# Side-chain chemistry at the interface between a minibinder and an addiction module antidote protein

The target was the addiction module antidote protein of *Anaerobiospirillum thomasii*, possibly a single domain of it. Proteins of this class neutralise a partner toxin. The site posed a mixed chemical problem: a flexible, proline-rich segment carrying an exposed tryptophan lay beside helices that offered aliphatic and aromatic side chains, threonines, and both acidic and basic groups. A binder therefore had to bury greasy surface while answering scattered charges. All structures and outcomes below were computed; none has been measured in an experiment.

Target sequence: MPWPTRPSIDFINIDEDCICLLNDALKTKDLKYVLTTLCVLARYKGMSKIAKESNTNRAHLYKILSENGNPSAKKLMQIMDVLGIELSATLKKHNNLKAI

Starting minibinder sequence: SKPFEIALDAAKKILDQKEITDEMIEEAKEGKLPPYDKKIDEAAEEVGKKMKKAAEEDPDYEDAKYLNDMWLTILAKLDLRIAIRQLLIELGNQ

A model of the two together, with the target as the first chain:
Amino acid sequence: MPWPTRPSIDFINIDEDCICLLNDALKTKDLKYVLTTLCVLARYKGMSKIAKESNTNRAHLYKILSENGNPSAKKLMQIMDVLGIELSATLKKHNNLKAI
Amino acid sequence: SKPFEIALDAAKKILDQKEITDEMIEEAKEGKLPPYDKKIDEAAEEVGKKMKKAAEEDPDYEDAKYLNDMWLTILAKLDLRIAIRQLLIELGNQ
Repeated sequence: MPWPTRPSIDFINIDEDCICLLNDALKTKDLKYVLTTLCVLARYKGMSKIAKESNTNRAHLYKILSENGNPSAKKLMQIMDVLGIELSATLKKHNNLKAI
Repeated sequence: SKPFEIALDAAKKILDQKEITDEMIEEAKEGKLPPYDKKIDEAAEEVGKKMKKAAEEDPDYEDAKYLNDMWLTILAKLDLRIAIRQLLIELGNQ
């Protein structure tokens, strides 16, 4: 099958593609997985751009979003905001409140 | 970028081995990522290895030295699914 020449990089719908991935990572309760996934998302939006907008550089952003990273909650909120991600919370077991 | 070009080439090989249906094309045009399968999982390992080598050859390797196998696996699987979707959209527009 003759495939076209490389498609435009701007065709990627990163926002929809990445939210399910991040939600899956958050369900693991593993910070290393969450940080690593955020690093992947930052790459898709432009690592240098995200680093600049979060007042850091590309190498430091890779470091703090690595498996050995331990950014503060404030830094995580800043990075998510720069990525265009808004957090919300839901109860995992809705029926537990009825049982009480 | 070079890592996405690696994923795109692998996605072409995956699709060349599949019977492409109108449903696959319609789902791609709706923005749905293709489901994981054995061919994507197998290709992700090879793609991840190539991405690791490309990162090590990057002139700014110090920036990339914190990449790990988990990062590469997540990236490779995501890149492959995005590339497959885009190829299906383009095929459906022919």

In the starting model, helix 4 of the binder supplied most of the interface. Its Trp71, Ile74, Leu75 and Leu78 lay along target helices around Tyr33, Thr36, Val40 and Tyr44, while its Arg85 paired with target Asp17. Helix 1 of the binder met target Trp3 and Pro7, and a loop placed binder Asp63 against target Arg58. Each variant below was compared with the best design so far, termed the reference.

## I74W + I82F

As for I74W + I82F, the binder ended up with worse predicted binding, and the reference stayed as it was. Both positions lie on helix 4. In the reference, binder Ile74 sat among target Leu21, Tyr33 and Thr36, and binder Ile82 touched target Ile12 and Asp17. The model did not place either new side chain reliably. Both changes introduced larger aromatic groups, and excess bulk was a plausible reason, though the two effects could not be separated.

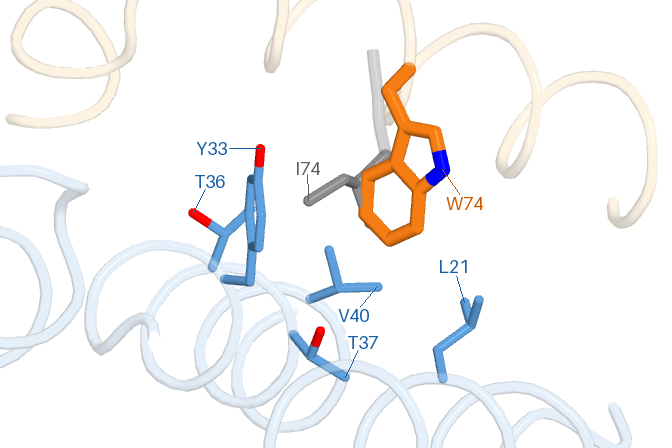
Close-up of I74W with target Leu21, Tyr33, Thr36, Thr37 and Val40; the old side chain is gray, the new one orange and the target residues blue. The close-ups each come from a single predicted structure, whose polar contacts are dashed; some don't hold up in repeat predictions, and the text doesn't count them.

## F4V + E5Q + D63W + M70Q

In the event of F4V + E5Q + D63W + M70Q, affinity was predicted to decrease, so none of the four changes was kept. On helix 1, binder Phe4 had covered target Phe11 and Ile12, whereas binder Glu5 had no lasting contact. Binder Asp63, in a loop, had formed a salt bridge with target Arg58, and binder Met70 on helix 4 had rested against target Lys32, Tyr33 and Thr36. The new contacts could not be modelled with confidence. Loss of the negative charge facing Arg58 may have contributed, but no single change could be blamed.

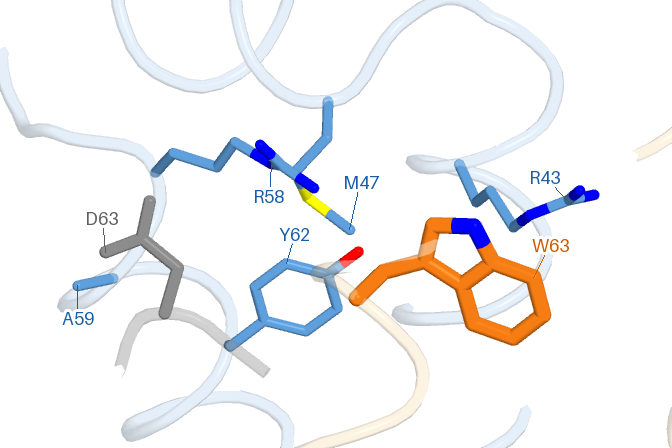
Close-up of D63W, laid onto the earlier design's pose, with target Arg43, Met47, Arg58, Ala59 and Tyr62.

## P3I

Binding with P3I was predicted to improve, and the change was carried into the reference. Residue 3 lies near the start of binder helix 1. Proline had only grazed target Arg43, and isoleucine did no more. The contacts therefore did not explain the gain.

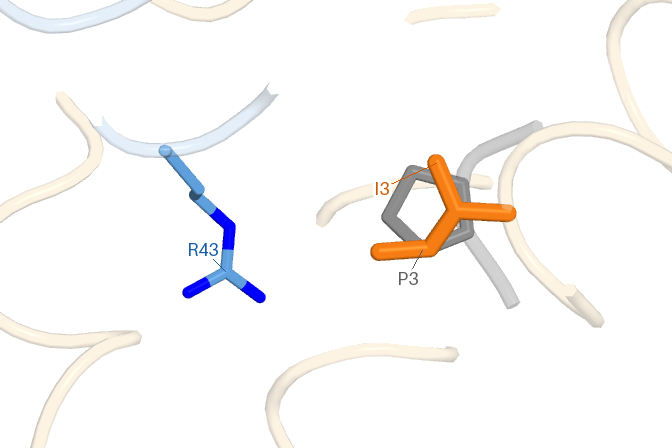
Close-up of P3I with target Arg43.

## L15M + D16V

Entry for the L15M + D16V variant: an equivalent binder, by prediction. The reference was unchanged. Both residues lie on binder helix 1, facing target Trp3. Methionine at 15 kept leucine's packing on that tryptophan, whereas valine at 16 gave up aspartate's hydrogen bond and made only marginal contact. The preserved greasy contact at 15 may have offset the lost polar one.

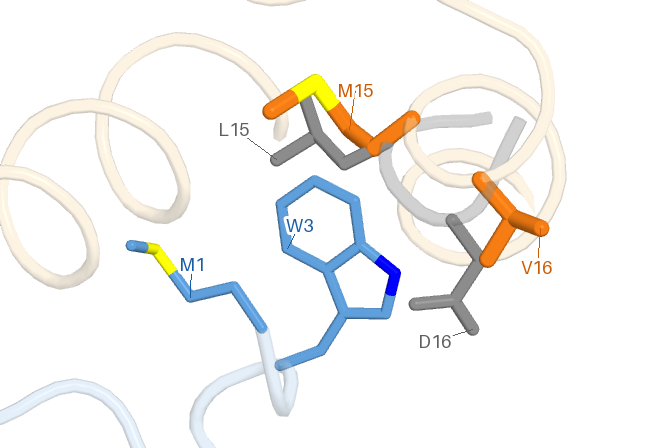
Close-up of L15M and D16V with target Met1 and Trp3.

## E19P + L67M + D79S + Q86A

On this prediction, E19P + L67M + D79S + Q86A would make binding much stronger, and all four changes entered the reference. Binder residue 19, in a loop, had no steady target contact before or after. Loop residue 67 lost a slight touch on target Tyr62. On helix 4, binder Ser79 formed a hydrogen bond with target Tyr44, which Asp79 had only grazed, and Ala86 kept the packing on target Pro7 but left Phe11. Elsewhere, binder Asn68 gained a hydrogen bond to target Glu67, and binder Leu78 and Arg81 moved against target Asp17, while binder Leu33 left it. The approach of basic Arg81 to acidic Asp17 may have helped, but the large gain belonged to the group and could not be assigned to any one change.

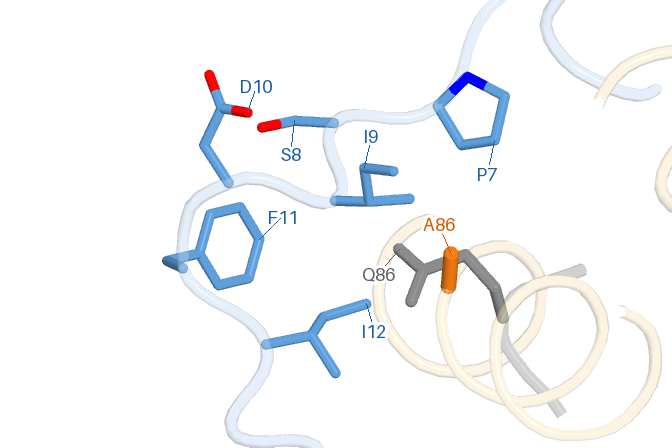
Close-up of Q86A with target Pro7, Ser8, Ile9, Asp10, Phe11 and Ile12.

## E62K + I74V

As for E62K + I74V, the binder ended up with predicted binding about as good as before, and the reference was retained. Binder Glu62, in a loop, had made a salt bridge with target Arg58; lysine, carrying the same charge as that arginine, barely met it. On helix 4, valine at 74 kept isoleucine's contacts with target Tyr33, Thr37 and Val40 but lost Thr36. Valine is also aliphatic and only slightly smaller, which probably explained why most of the packing survived.

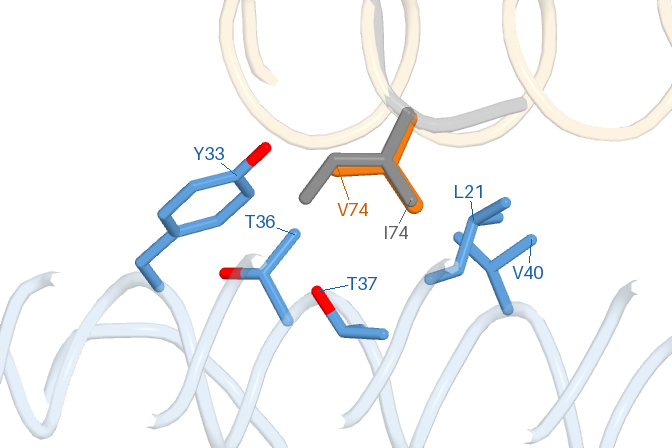
Close-up of I74V with target Leu21, Tyr33, Thr36, Thr37 and Val40.

## D16V + W71H + L87A + E90L

In the event of D16V + W71H + L87A + E90L, affinity was predicted to stay put, and the reference did not change. Valine at 16 on helix 1 lost the hydrogen bond to target Trp3. On helix 4, histidine at 71 still covered target Thr36, Cys39 and Val40 but no longer Arg43. Alanine at 87 retained target Trp3 while losing Pro4 and Pro7, and leucine at 90 added target Pro7 and Phe11 to the existing contact with Pro4. The greasy contacts gained by Leu90 perhaps compensated for those lost at 87.

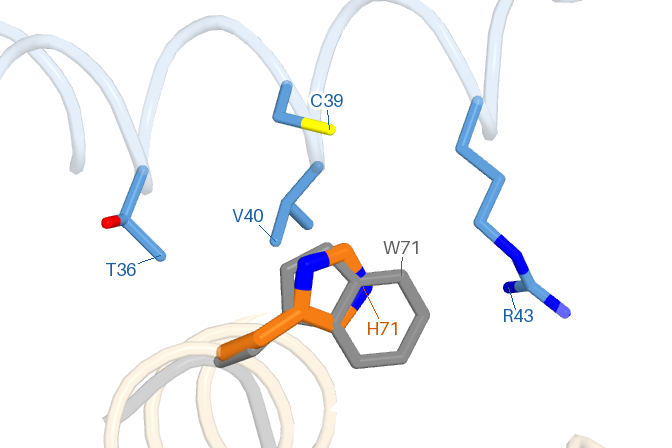
Close-up of W71H with target Thr36, Cys39, Val40 and Arg43.

## W71I + I74V

Binding with W71I + I74V was predicted to hold, so the reference kept Trp71 and Ile74. At 71, isoleucine reached only target Thr36, having lost Cys39, Val40 and Arg43. Valine at 74 preserved all of isoleucine's contacts. Binder Met67 now packed on target Arg43 and binder Met70 on target Lys32. These new contacts may have made up for the smaller side chain at 71.

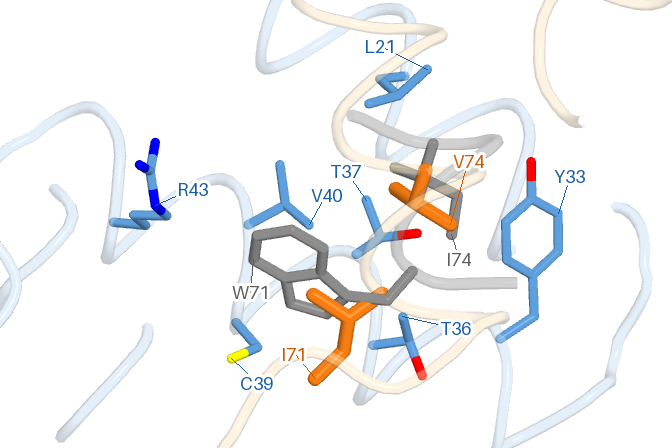
Close-up of W71I and I74V with target Leu21, Tyr33, Thr36, Thr37, Cys39, Val40 and Arg43.

## E5D

Entry for the E5D variant: again an equivalent binder, as computed. The change was not adopted at this point. Glutamate at position 5 on binder helix 1 had no steady target contact, whereas aspartate formed a salt bridge with target Arg6. The opposite charges suited each other, but an exposed ion pair may add little net affinity.

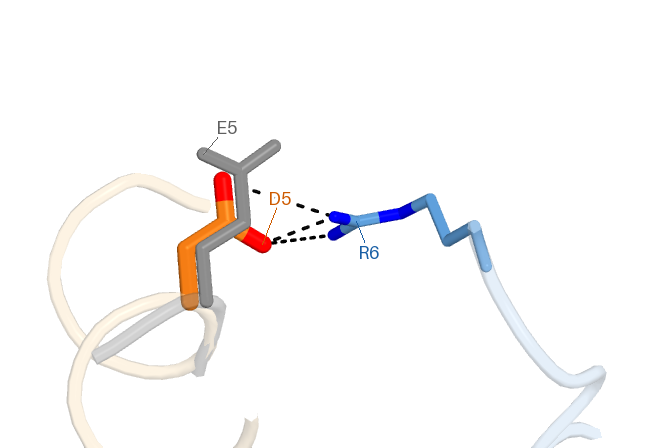
Close-up of E5D with target Arg6.

## E62K

On this prediction, E62K alone would make binding no different, and Glu62 remained in the reference. Lysine had no lasting target contact in place of glutamate's salt bridge with target Arg58. The neighbouring salt bridge from binder Asp63 to Arg58 was lost as well, while the backbone of binder Asp60 gained hydrogen bonds to target Arg58 and Tyr62. Those new bonds may have balanced the missing charge pairs.

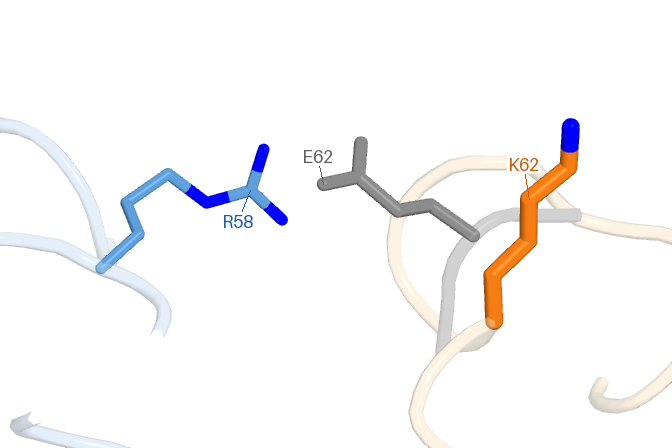
Close-up of E62K with target Arg58.

## K12A + G48A + Y61D + M70E

As for K12A + G48A + Y61D + M70E, the binder ended up with predicted binding much as before, and the reference stood. Alanine at 12 on helix 1 still packed on target Trp3, and residue 48 on helix 3 had no steady contact in either form. In the loop, aspartate at 61 barely met target Arg43, to which tyrosine had hydrogen bonded. On helix 4, glutamate at 70 kept target Tyr33, lost Thr36 and came near the like-charged target Glu67. Much of the surrounding greasy packing persisted, which may be why these losses were tolerated.

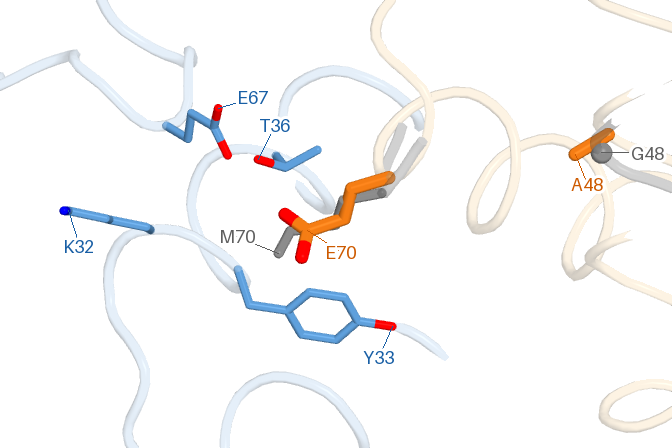
Close-up of G48A and M70E with target Lys32, Tyr33, Thr36 and Glu67.

## E62Q + W71Y + L75M + L87Q

In the event of E62Q + W71Y + L75M + L87Q, affinity was predicted to decrease greatly, and all four changes were set aside. Glutamine at 62 lost the salt bridge with target Arg58. On helix 4, tyrosine at 71 gave up target Arg43, methionine at 75 kept target Val40 but left Tyr44, and glutamine at 87 kept target Trp3 but lost Pro4 and Pro7. Binder Arg85 also ceased to pack on target Asp17. Placing a polar side chain at 87 in a greasy pocket was one possible cost. The lost salt bridge alone was a weak explanation, since E62K had been tolerated, and the damage could not be assigned to one change.

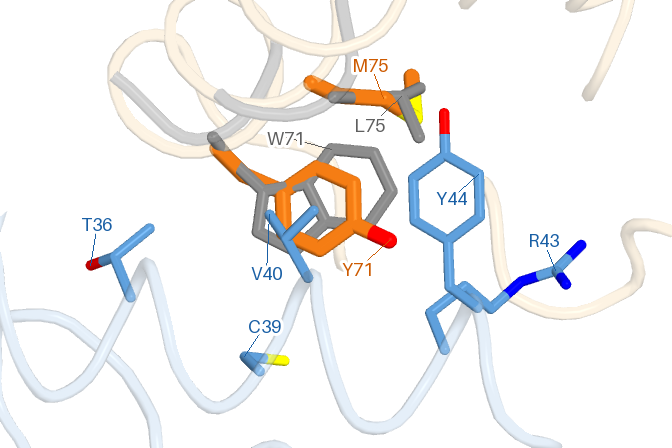
Close-up of W71Y and L75M with target Thr36, Cys39, Val40, Arg43 and Tyr44.

## M70T

Binding with M70T was predicted to hold, and the reference retained methionine. Threonine, on helix 4, still packed on target Tyr33 but lost Thr36. Binder Leu78 gained contact with target Cys18. The shorter side chain probably sacrificed only peripheral packing.

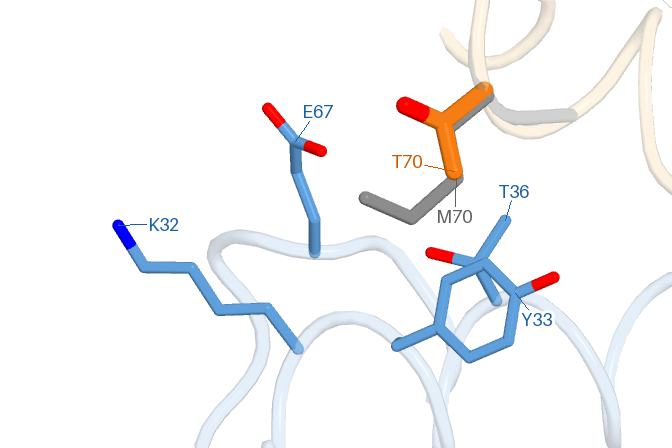
Close-up of M70T with target Lys32, Tyr33, Thr36 and Glu67.

## Y61D

Entry for the Y61D variant: an equivalent binder once more, on the model's estimate. Tyr61 stayed in the reference. In this loop, tyrosine had hydrogen bonded to target Arg43, while aspartate scarcely reached it. Binder Leu78 and Ile82 gained packing on target Cys18 and Asp17, respectively, which may have offset the loss.

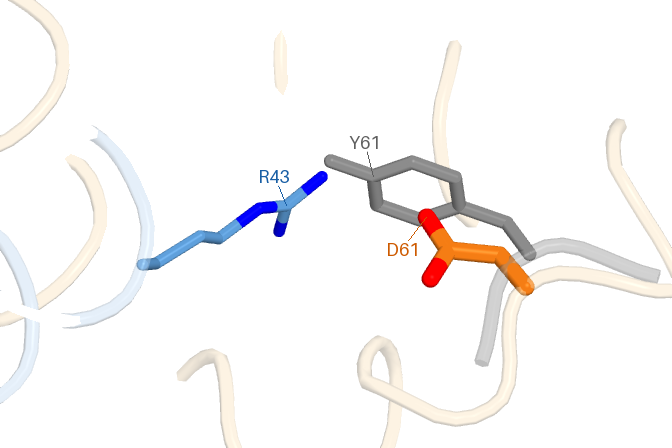
Close-up of Y61D with target Arg43.

## E62K + E90Q

On this prediction, E62K + E90Q would make binding neither stronger nor weaker, and neither change was adopted. Lysine at 62 again lost the salt bridge with target Arg58. On helix 4, glutamine at 90 kept target Pro4, added Pro7, and used its side chain to hydrogen bond with the backbone of target Ser8. Binder Trp71 lost its packing on target Arg43. The new polar contact at 90 may have balanced these losses.

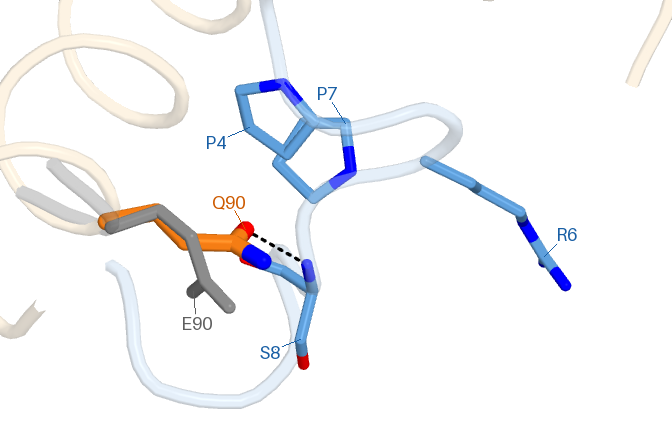
Close-up of E90Q with target Pro4, Arg6, Pro7 and Ser8.

## E5D + L72W

As for E5D + L72W, the binder ended up with better predicted binding, and both changes were carried forward. Aspartate at 5 on helix 1 again formed a salt bridge with target Arg6. Residue 72 on helix 4 had no steady target contact as either leucine or tryptophan. Several neighbouring contacts shifted: binder Asp63 now packed on target Arg58, whereas the hydrogen bond from binder Ser79 to target Tyr44 disappeared. Because E5D alone had left the prediction level, the gain seemed to require L72W, alone or together with E5D. The direct contacts did not show how the tryptophan acted.

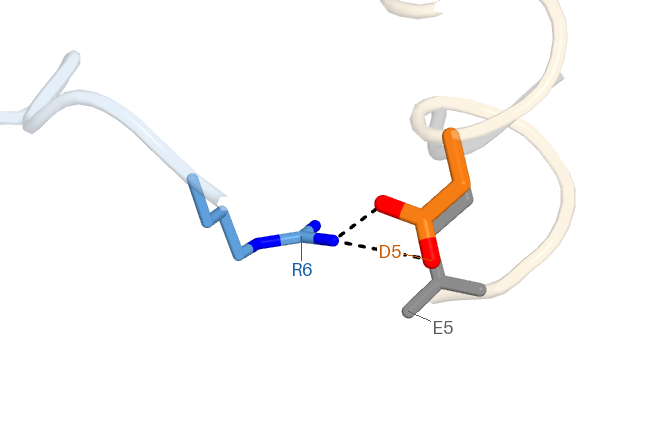
Close-up of E5D with target Arg6.

## The final design

This last variant was the overall best, with predicted binding far better than that of the starting design. It combined P3I, E5D, E19P, L67M, L72W, D79S and Q86A.

Final minibinder sequence: SKIFDIALDAAKKILDQKPITDEMIEEAKEGKLPPYDKKIDEAAEEVGKKMKKAAEEDPDYEDAKYMNDMWWTILAKLSLRIAIRALLIELGNQ

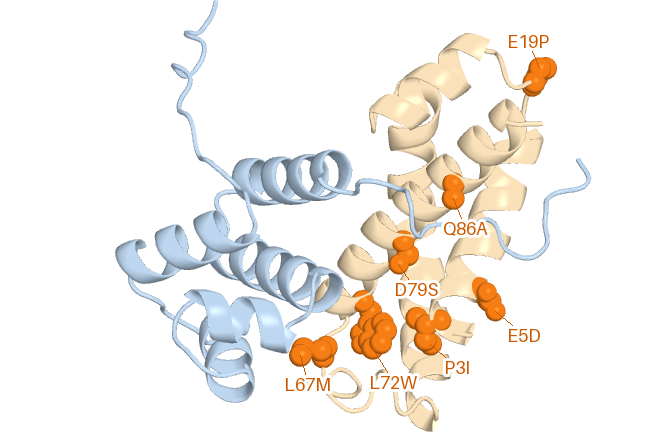
The whole final complex, with the target pale blue, the binder pale orange, and side chains that differ from the start shown as orange spheres.

## What this target wants from a binder

The predictions favored a greasy helix 4 laid against the target's helices. Binder position 74 suited a medium-sized aliphatic residue: isoleucine and valine both served near target Tyr33 and Val40, whereas tryptophan appeared only in a weaker pair. Leucine at 75 and 78 and isoleucine at 82 completed this surface. Trp71 made broad contact, yet histidine and isoleucine were tolerated within groups, so it could not be called essential.

Basic residues at 81 and 85 matched target Asp17. On helix 1, greasy residues at 8 and 15 suited target Pro7 and Trp3, and methionine was acceptable at 15. The hydrogen bond from Asp16 to Trp3 appeared dispensable, because valine there held level in two combinations. Asp5 answered target Arg6, but its salt bridge alone brought no predicted gain.

Position 87 favored a greasy residue beside target Trp3 and the prolines. Alanine was tolerated in one group, while glutamine occurred in a much weaker one. Alanine at 86 belonged to the strongest single step, though its own share remained unknown. Positions 61, 62, 70 and 90 accepted varied chemistry, including reversed charge at 62, so single polar contacts there appeared to matter little.

The predictions advised caution with large aromatics at 74 and 82, with tryptophan in place of Asp63, and with several simultaneous changes across 62, 71, 75 and 87. In each case the changes were tested together, so the individual culprits remain uncertain. Finally, P3I and the variant containing L72W improved the prediction without clear new contacts from those residues, a reminder that positions outside the direct interface also deserve attention.